Client: The target is a Bacteroidota protein containing the N-terminal domain of an ATP synthase F1 delta/epsilon subunit.

Its sequence: MKLEIISPEKTYFKGDVDSVTLPGILGPFQILNNHAPLISLLTKGLIEFSTNGHIKEMKISDGFVEVSNNNITVCIDPIKKKVKLDE

The starting antibody Fv: VH: QVQLVQSGAEVKKPGASVKVSCKASGYTDDDYFTHWVRQAPGQGLEWMGRIFEGTGQKKYAPRLQDRVTMTRDTSTSTVYMELSSLRSEDTAVYYCARSDIDNDPEYDEEYYWGQGTTVTVSS VL: DVVMTQSPLSLPVTLGQPASISCKSSQSLSDEYQPTDLNWFQQRPGQSPRRLIYKVSNRDSGVPDRFSGSGSGTDFTLKISRVEAEDVGVYYCMQEFFTPPTFGQGTRLEIK

Structure prediction before any mutation:
């Protein structure tokens, strides 16, 4: 499968994956090879994906996913928690 | 400033279970992992697993997956690690550690450790 | 799992002299999109670990500037420009680039 994780500002990941777990509104759900077409809203949580035999994780605030023909496109709003650095 | 306070030392017999708590103070959000790391006497650090506070999503070390359970109580900002079927080689200091992971290298994230909880498994 | 290998495992140093600790990963911790989450921790005798360096080269808050980190790919280094008595302890690298996170074996720093 091909996974792309993007925002309006940048690409966070693009590459081949074996699985993707996404924070759906009703709880985490997983996409495997040959998944049926899907568009779904995502909530705050973790995206987990398996690539090259290793698992990677990424936190998001919200977003949506489109799955079609083994292509997974995740569009997110990034979490930016400002810290005490701007004074 | 974040402070992690763990429950007190435990002495257990082989085959029993232990449940260690880790209570956070000074935080108001849930955008962090709580890790559990143990250290046997005179040995290095071994990662046991983690839980994401916001969703309860968890990952365990494969060697411990059959025996470890991590849970959270978001109302008290407390995370629990339970290890079952204890053996003498589970004798260790058990640490909780908190991390906020940001994908932006410019962001200054904090990393905190609890004081450790000694678990002794003896027959 | 990604194996992290430290050298040396024991590092006796004279006060005021530099020290260098190597950490090598079994797999590259670099890609086009994600930062390299390679950390260094210090554990003083009888204490909990403390993070010194995050994302290869960034010093954590309150860490003296005599500590520096560097490296890329599979090869990473922690340097102490002038060792002080308070630096005695065990130093661990840890990667969080891949799940599960993994630690090096530790390097015991001692004063000669």
């Amino acid at each position: 499968m091909k996974l792309e994780i993007i925002s309006p500002e940048k690409t966070y990941f693009k590459g081949d994956v074996d699985s993707v777990t996404l924070p759906g509104i009703l709880g985490p759900f997983q996409i495997l090879n040959n998944h049926a077409p899907l568009i779904s809203l995502l909530t705050k949580g973790l995206i987990e994906f398996s690539t090259n035999g290793h698992i990677k994780e990424m936190k998001i605030s919200d977003g949506f996913v489109e799955v079609s023909n083994n292509n997974i496109t995740v569009c997110i709003d990034p979490i930016k928690k400002k810290v005490k650095l701007d004074e | 400033q974040v402070q992690l306070v763990q429950s007190g030392a435990e002495v257990k017999k082989p085959g029993a279970s232990v449940k260690v708590s880790c209570k956070a103070s000074g935080y108001t959000d849930d955008d962090y992992f709580t890790h559990w790391v143990r250290q046997a006497p005179g040995q290095g650090l071994e990662w046991m697993g983690r839980i994401f506070e916001g969703t309860g999503q968890k990952k365990y070390a494969p060697r411990l997956q059959d025996r470890v359970t991590m849970t959270r109580d978001t109302s008290t900002s407390t995370v629990y690690m339970e290890l079952s079927s204890l053996r003498s080689e589970d004798t260790a200091v058990y640490y909780c550690a908190r991390s906020d992971i940001d994908n932006d290298p410019e962001y200054d994230e904090e990393y905190y450790w609890g004081q450790g909880t000694t678990v002794t498994v003896s027959s | 799992d990604v194996v992290m290998t430290q050298s040396p495992l024991s590092l006796p140093v004279t006060l005021g002299q530099p020290a260098s600790i190597s950490c090598k990963s079994s797999q590259s911790l670099s890609d086009e999109y994600q930062p390299t989450d390679l950390n260094w921790f210090q554990q003083r005798p009888g204490q909990s670990p403390r993070r010194l360096i995050y994302k290869v080269s960034n010093r954590d808050s309150g860490v003296p500037d005599r500590f520096s980190g560097s490296g890329s790919g599979t090869d990473f280094t922690l340097k102490i420009s002038r060792v002080e008595a308070e630096d005695v302890g065990v130093y661990y690298c840890m990667q969080e680039f891949f799940t599960p996170p993994t630690f090096g074996q530790g390097t015991r720093l001692e004063i000669k």

What is the site like?

Consultant: It consists of strands, including target Lys10 to Lys14 and His54 to Lys59, and lysine-rich loop segments. All structures and outcomes here are computational predictions about the interface, not measurements. Numbering is sequential along each chain, rather than following an antibody scheme.

Client: What happens with heavy Asn103→Asp and light Phe98→Tyr?

Consultant: Predicted affinity is about unchanged, so the starting design remains the running best. In CDR-H3, Asp103 gives up contact with target Met58 and only grazes Tyr12, while heavy Asp104 gains a salt bridge to target Lys81. Light Tyr98 lies against target His54 and Lys56, as phenylalanine does.

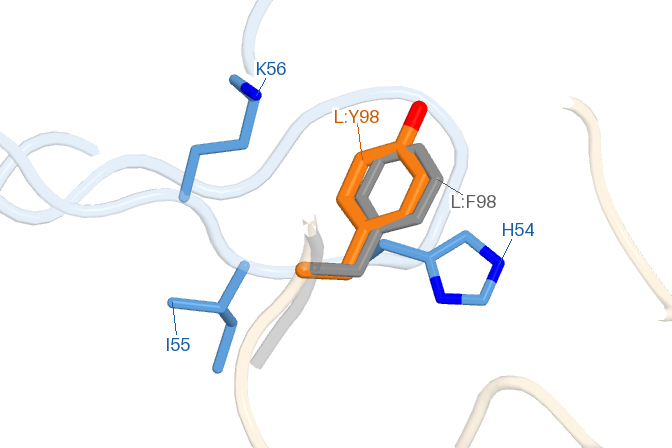
Light Phe98→Tyr beside target His54 and Lys56, with the old side chain gray, the new one orange and target residues blue. Only one of the repeated predictions is pictured each time, with dashes for its possible hydrogen bonds; the discussion ignores those that don't recur across predictions.

Client: And heavy Phe33→Tyr with heavy Gln57→Glu?

Consultant: This variant is predicted to bind better and becomes the running best. In CDR-H1, Tyr33 keeps the ring's contact with target Leu46, reaches target Lys59 and hydrogen-bonds to target Glu57. Heavy Glu57, in CDR-H2, still touches target Leu46 but loses glutamine's bond to that backbone and its contact with target Pro28. The added hydroxyl may outweigh those losses, though neither substitution is isolated.

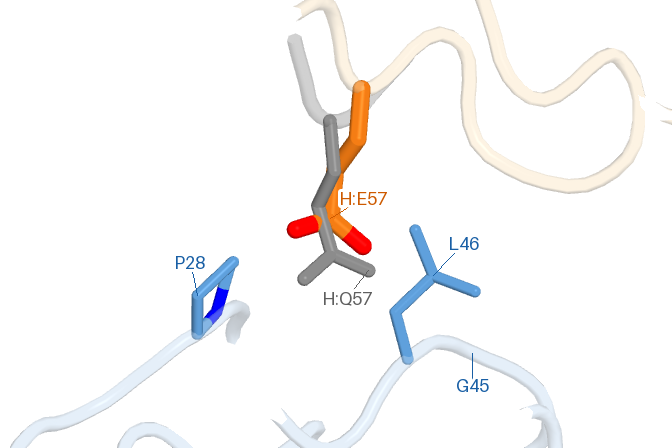
Heavy Gln57→Glu near target Pro28, Gly45 and Leu46.

Client: What about heavy Ile101→Gln and Asp108→Glu, both in CDR-H3?

Consultant: Predicted affinity increases, and both carry forward. Where isoleucine only brushes target Lys59, Gln101 hydrogen-bonds to it through its own backbone. Glu108 has no stable partner, replacing a marginal contact with target Lys84. Heavy Asn103 regains contact with target Met58, while heavy Tyr33 loses its hydrogen bond. The loop may simply sit better.

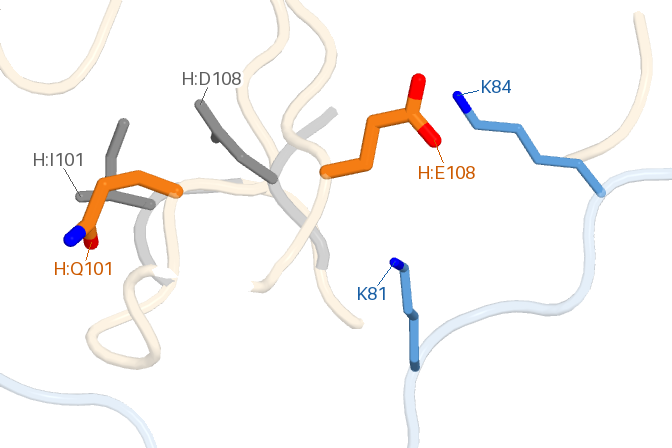
Heavy Asp108→Glu and Ile101→Gln with target Lys81 and Lys84.

Client: How do heavy Glu57→Ile and light Thr99→His fare?

Consultant: They are predicted to weaken binding greatly and are dropped. In the running best, heavy Glu57 does bond to the backbone of target Leu46; isoleucine loses that hold. In CDR-L3, His99 touches target Gly53, abandoning threonine's backbone-to-backbone hydrogen bond with target Ile55. The pose shifts, and CDR-L1 loses contacts with target Tyr12 and His54.

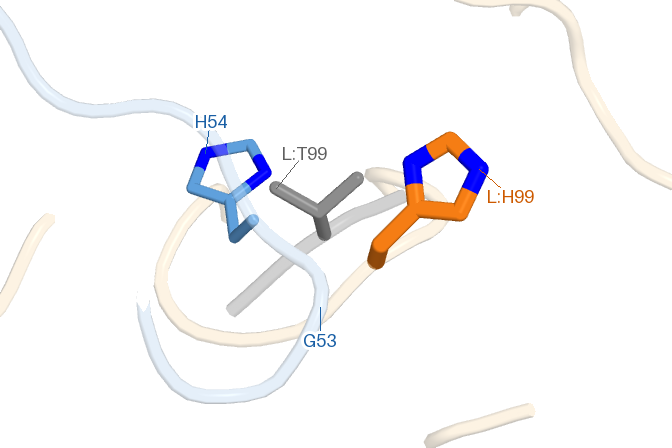
Light Thr99→His near target Gly53 and His54, with the old binder laid onto the new pose.

Client: What of heavy Gln101→Leu with light Gln34→Leu?

Consultant: This is expected to be a much weaker binder, so the running best stands. Heavy Leu101 touches target Lys59 without the hydrogen bond. Light Leu34, in CDR-L1, stays against target Lys56 but trades a bond to the backbone of target Tyr12 for contact with Phe13. Nonpolar contact apparently compensates poorly for these polar links.

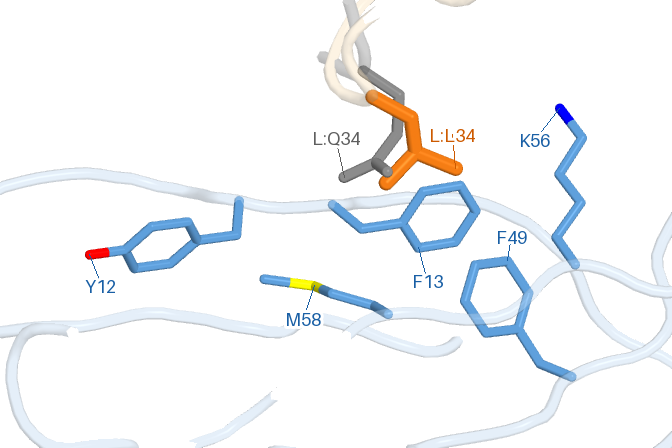
Light Gln34→Leu among target Tyr12, Phe13 and Lys56.

Client: And heavy Tyr107→Leu with light Thr99→Val?

Consultant: The pair is predicted to be tolerated, without a gain, and is not kept. Heavy Leu107 rests on target Lys81 as tyrosine does. Light Val99, branched like threonine, preserves the backbone pairing with target Ile55, suggesting that the hydroxyl is dispensable there.

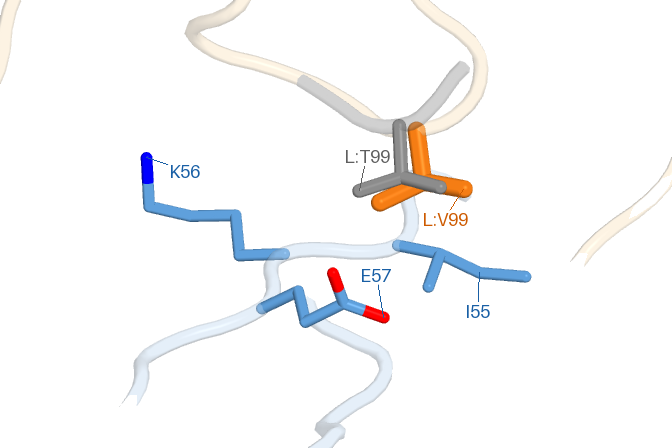
Light Thr99→Val alongside target Ile55, Lys56 and Glu57.

Client: What do heavy Gln101→Ile and light Gln34→Thr do?

Consultant: Predicted affinity decreases, so both glutamines stay. Heavy Ile101 retains the backbone bond to target Lys59 this time. Light Thr34 hydrogen-bonds to target Lys56 instead of the Tyr12 backbone. Threonine is polar, but may be too short to span the gap that glutamine does.

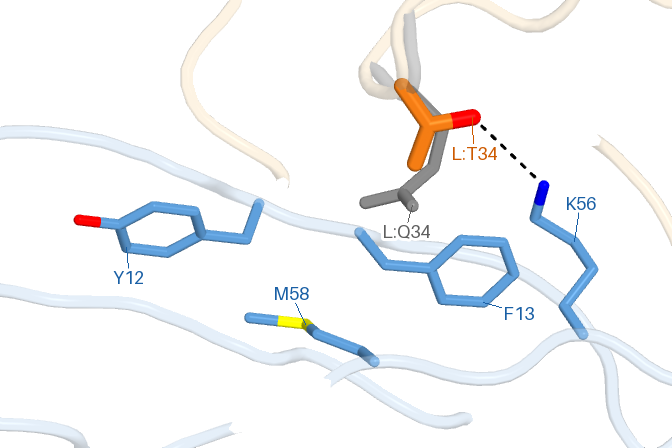
Light Gln34→Thr with target Tyr12, Phe13 and Lys56.

Client: How about heavy Arg50→Asn and light Gln34→Ala?

Consultant: That variant is predicted to bind worse and is set aside. In CDR-H2, Asn50 loses arginine's salt bridge to target Glu57, although heavy Lys59 picks up that partner. Light Ala34, whose side chain cannot hydrogen-bond, hardly reaches target Tyr12 or Lys56. Either loss could matter.

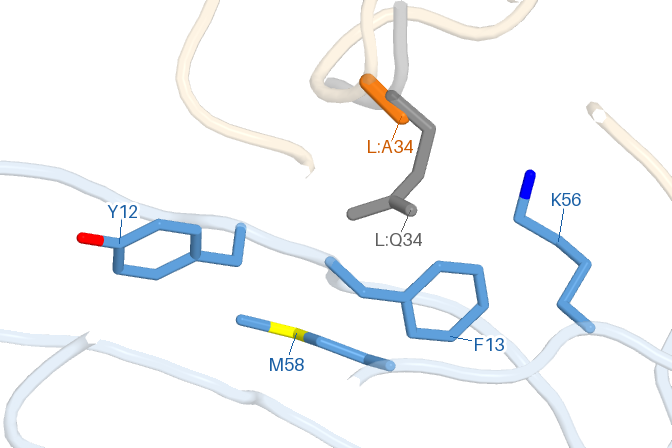
Light Gln34→Ala near target Tyr12, Lys56 and Met58.

Client: What follows from heavy Tyr27→Asp and Asp100→Tyr?

Consultant: Predicted binding stays about level, and the running best is unchanged. Heavy position 27 has no lasting target contact either way. Tyr100 replaces a faint touch on target Lys59 with a bond to the Lys80 backbone and contact with Lys82. Heavy Asn103 loses target Met58, perhaps offsetting the gains.

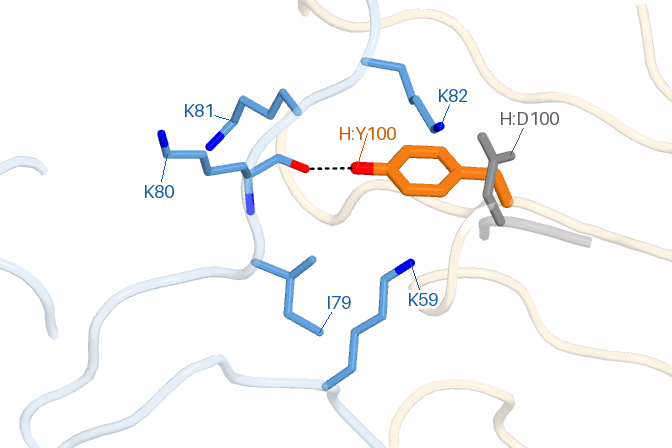
Heavy Asp100→Tyr near target Lys59, Lys80 and Lys82.

Client: And heavy Tyr27→Asp paired with light Phe97→Lys?

Consultant: This pairing is predicted to be very damaging and is discarded. Heavy Asp27 again has no partner. Light Phe97, in CDR-L3, lies against target Lys56 and bonds to it through its backbone; lysine instead puts a positive charge beside another. Repulsion is a plausible cause, and neighboring light-chain contacts with target Ile55 and Lys56 also disappear.

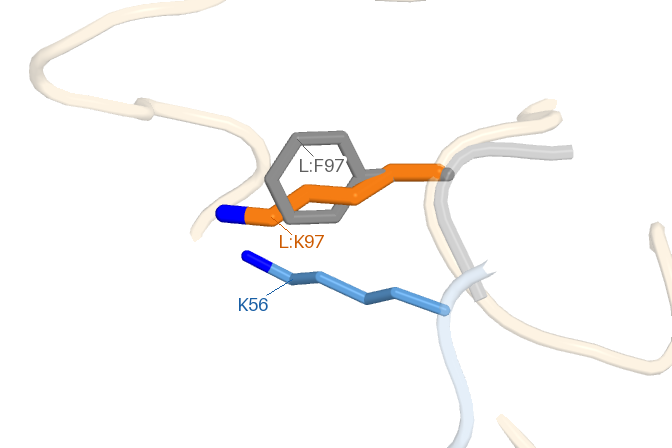
Light Phe97→Lys beside target Lys56.

Client: What about heavy Gln101→Trp with light Phe97→Asp?

Consultant: Predicted affinity decreases sharply, and neither is kept. Heavy Trp101 spreads over target Gly45, Leu46, Lys59 and Ile79 but loses the backbone bond, while heavy Phe52 comes off target Gly45 and Leu46. Light Asp97 scarcely meets target Lys56 despite its opposite charge, so this position may need the ring's bulk more than any charge.

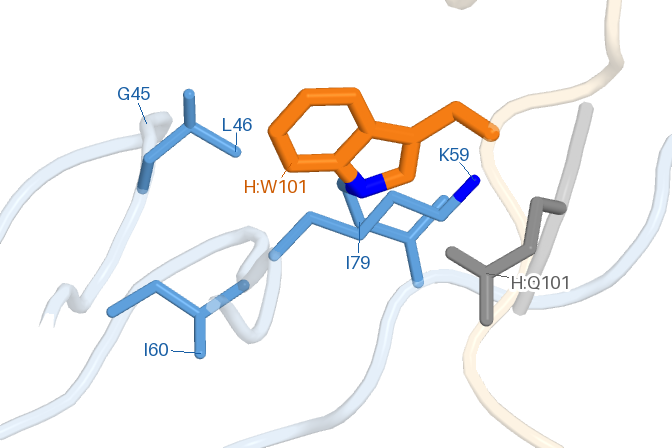
Heavy Gln101→Trp near target Leu46, Lys59 and Ile79, with the old binder laid onto the new pose.

Client: How do heavy Asn103→Phe and light Gln34→Leu compare with the running best?

Consultant: They are predicted to bind far worse and go no further. Heavy Phe103 extends from target Met58 to Tyr12 and Phe49, but light Leu34 again forfeits the bond to the target Tyr12 backbone. The binder moves, breaking the salt bridge between heavy Asp31 and target Lys44. Extra local contact may come at the expense of overall fit.

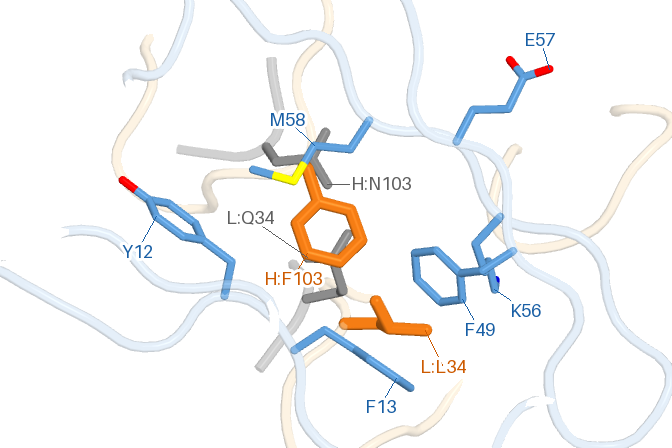
Heavy Asn103→Phe and light Gln34→Leu around target Tyr12, Phe13, Phe49 and Met58.

Client: What happens with heavy Asp102→Tyr and light Thr99→Val?

Consultant: Together they are predicted to strengthen binding, giving a new running best. Whereas heavy Asp102 touches target Lys59, Tyr102 lies along target Ile79, Lys80 and Lys81, whose hydrocarbon portions can suit a ring. Light Val99 preserves threonine's contacts. Heavy Asp31 gains a salt bridge to target Lys82, and heavy Tyr33 recovers its bond to target Glu57. The new contacts involve the heavy chain, but the result belongs to the pair.

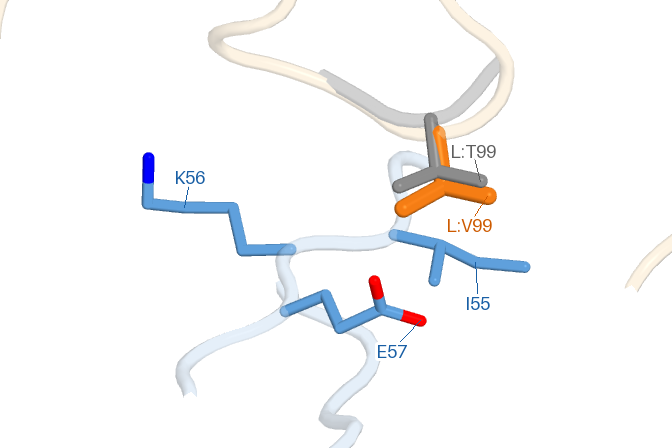
Light Thr99→Val against target Ile55, Lys56 and Glu57.

Client: And heavy Tyr27→Leu with heavy Glu57→Val?

Consultant: The variant is expected to bind about equally well and is not adopted. Heavy position 27 remains unengaged. Val57 keeps contact with target Leu46 without bonding to its backbone, and heavy Glu110 loses its salt bridge to target Lys84. Neither link appears essential here.

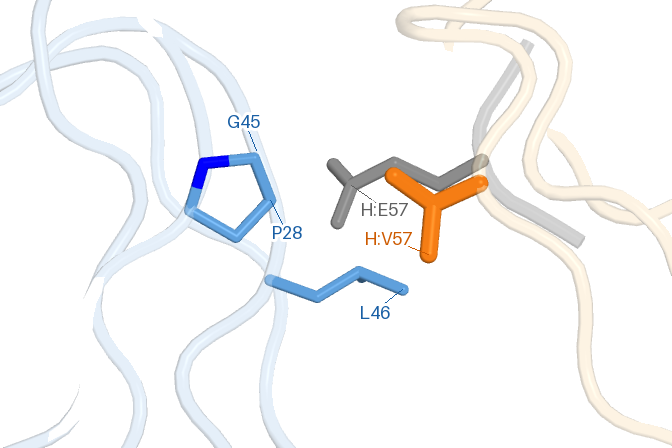
Heavy Glu57→Val near target Pro28, Gly45 and Leu46.

Client: What of heavy Tyr32→Phe and Phe52→Pro?

Consultant: A much weaker binder is expected, so both are rejected. Heavy position 32 is peripheral with either ring. Phe52, in CDR-H2, covers target Lys44, Gly45, Leu46 and Lys59, and proline holds none of them. Proline may also reshape the loop, since heavy Glu57 leaves target Leu46 and approaches the like-charged target Glu48.

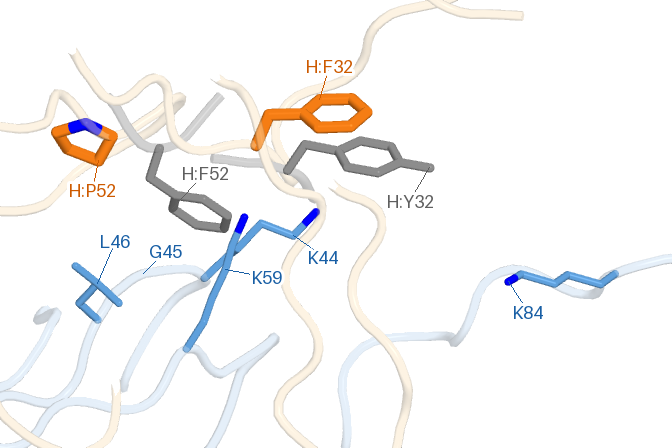
Heavy Phe52→Pro and Tyr32→Phe with target Lys44, Leu46 and Lys59.

Client: How about heavy Gly54→Arg and light Tyr33→Leu?

Consultant: These are predicted to weaken binding markedly, leaving the running best in place. Where heavy Gly54 just skims target Lys44, arginine presses a positive charge against it, and heavy Asp30 loses its salt bridge there. Light Tyr33 spans target Thr11 to Lys14, while leucine reaches only Phe13 and Lys14. Repulsion and reduced coverage could both contribute.

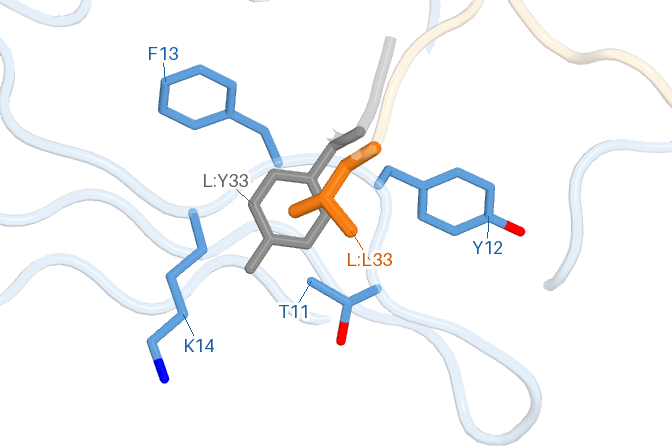
Light Tyr33→Leu along target Thr11 to Lys14.

Client: What do heavy Asp29→Phe and Asn103→Tyr do?

Consultant: Predicted affinity decreases, and neither carries forward. In CDR-H1, Phe29 loses aspartate's salt bridge to target Lys82. Tyr103 keeps contact with target Tyr12, adds Met58 and bonds to the target Lys59 backbone, but heavy Gln101 loses its own bond to that lysine. The losses seem to outweigh the additions.

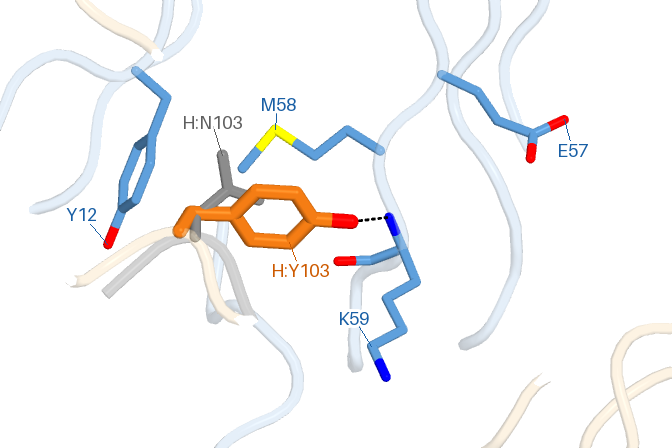
Heavy Asn103→Tyr near target Tyr12, Met58 and Lys59.

Client: Which design is best overall?

Consultant: The one combining heavy Phe33→Tyr, Gln57→Glu, Ile101→Gln, Asp102→Tyr and Asp108→Glu with light Thr99→Val. It is predicted to bind far better than the start, and its interface is modelled with confidence.

Its sequence: VH: QVQLVQSGAEVKKPGASVKVSCKASGYTDDDYYTHWVRQAPGQGLEWMGRIFEGTGEKKYAPRLQDRVTMTRDTSTSTVYMELSSLRSEDTAVYYCARSDQYNDPEYEEEYYWGQGTTVTVSS VL: DVVMTQSPLSLPVTLGQPASISCKSSQSLSDEYQPTDLNWFQQRPGQSPRRLIYKVSNRDSGVPDRFSGSGSGTDFTLKISRVEAEDVGVYYCMQEFFVPPTFGQGTRLEIK

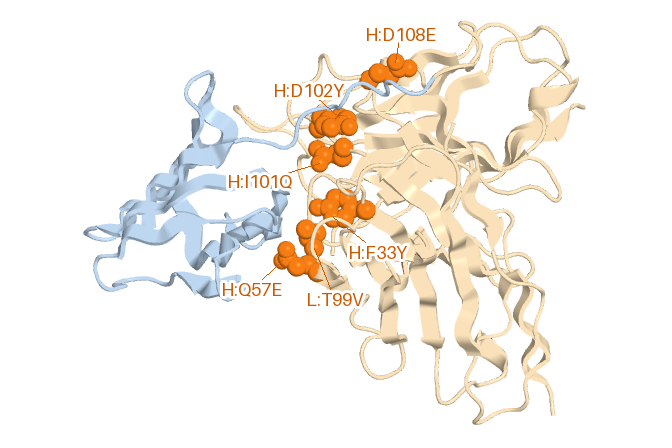
The whole final complex, with the target pale blue, the binder pale orange and side chains that differ from the start as orange spheres.

Client: So what does this target want from a binder?

Consultant: The predictions favor complementary charges around an aromatic core, though paired substitutions leave individual roles as inferences. Heavy Asp29, Asp30 and Asp31 meet target Lys44 and Lys82, and light Asp31 meets target Lys56. Heavy Arg50 and Lys59 answer target Glu57 and Glu48.

Rings are favored at heavy Tyr33 and Phe52 over target Leu46 and Lys59, at heavy Tyr102 along target Ile79 to Lys81, at light Tyr33 across target Thr11 to Lys14, and at light Phe97 against target Lys56. Glutamine suits light position 34, where it reaches the target Tyr12 backbone, and heavy position 101, whose backbone bonds to target Lys59. Light position 99 suits a small branched residue, valine or threonine, that keeps the backbone pairing with target Ile55.

The predictions argue against placing positive charges beside target Lys44 or Lys56, removing the core rings, or trading the hydrogen bonds of light Gln34 and heavy Gln101 for hydrophobic bulk.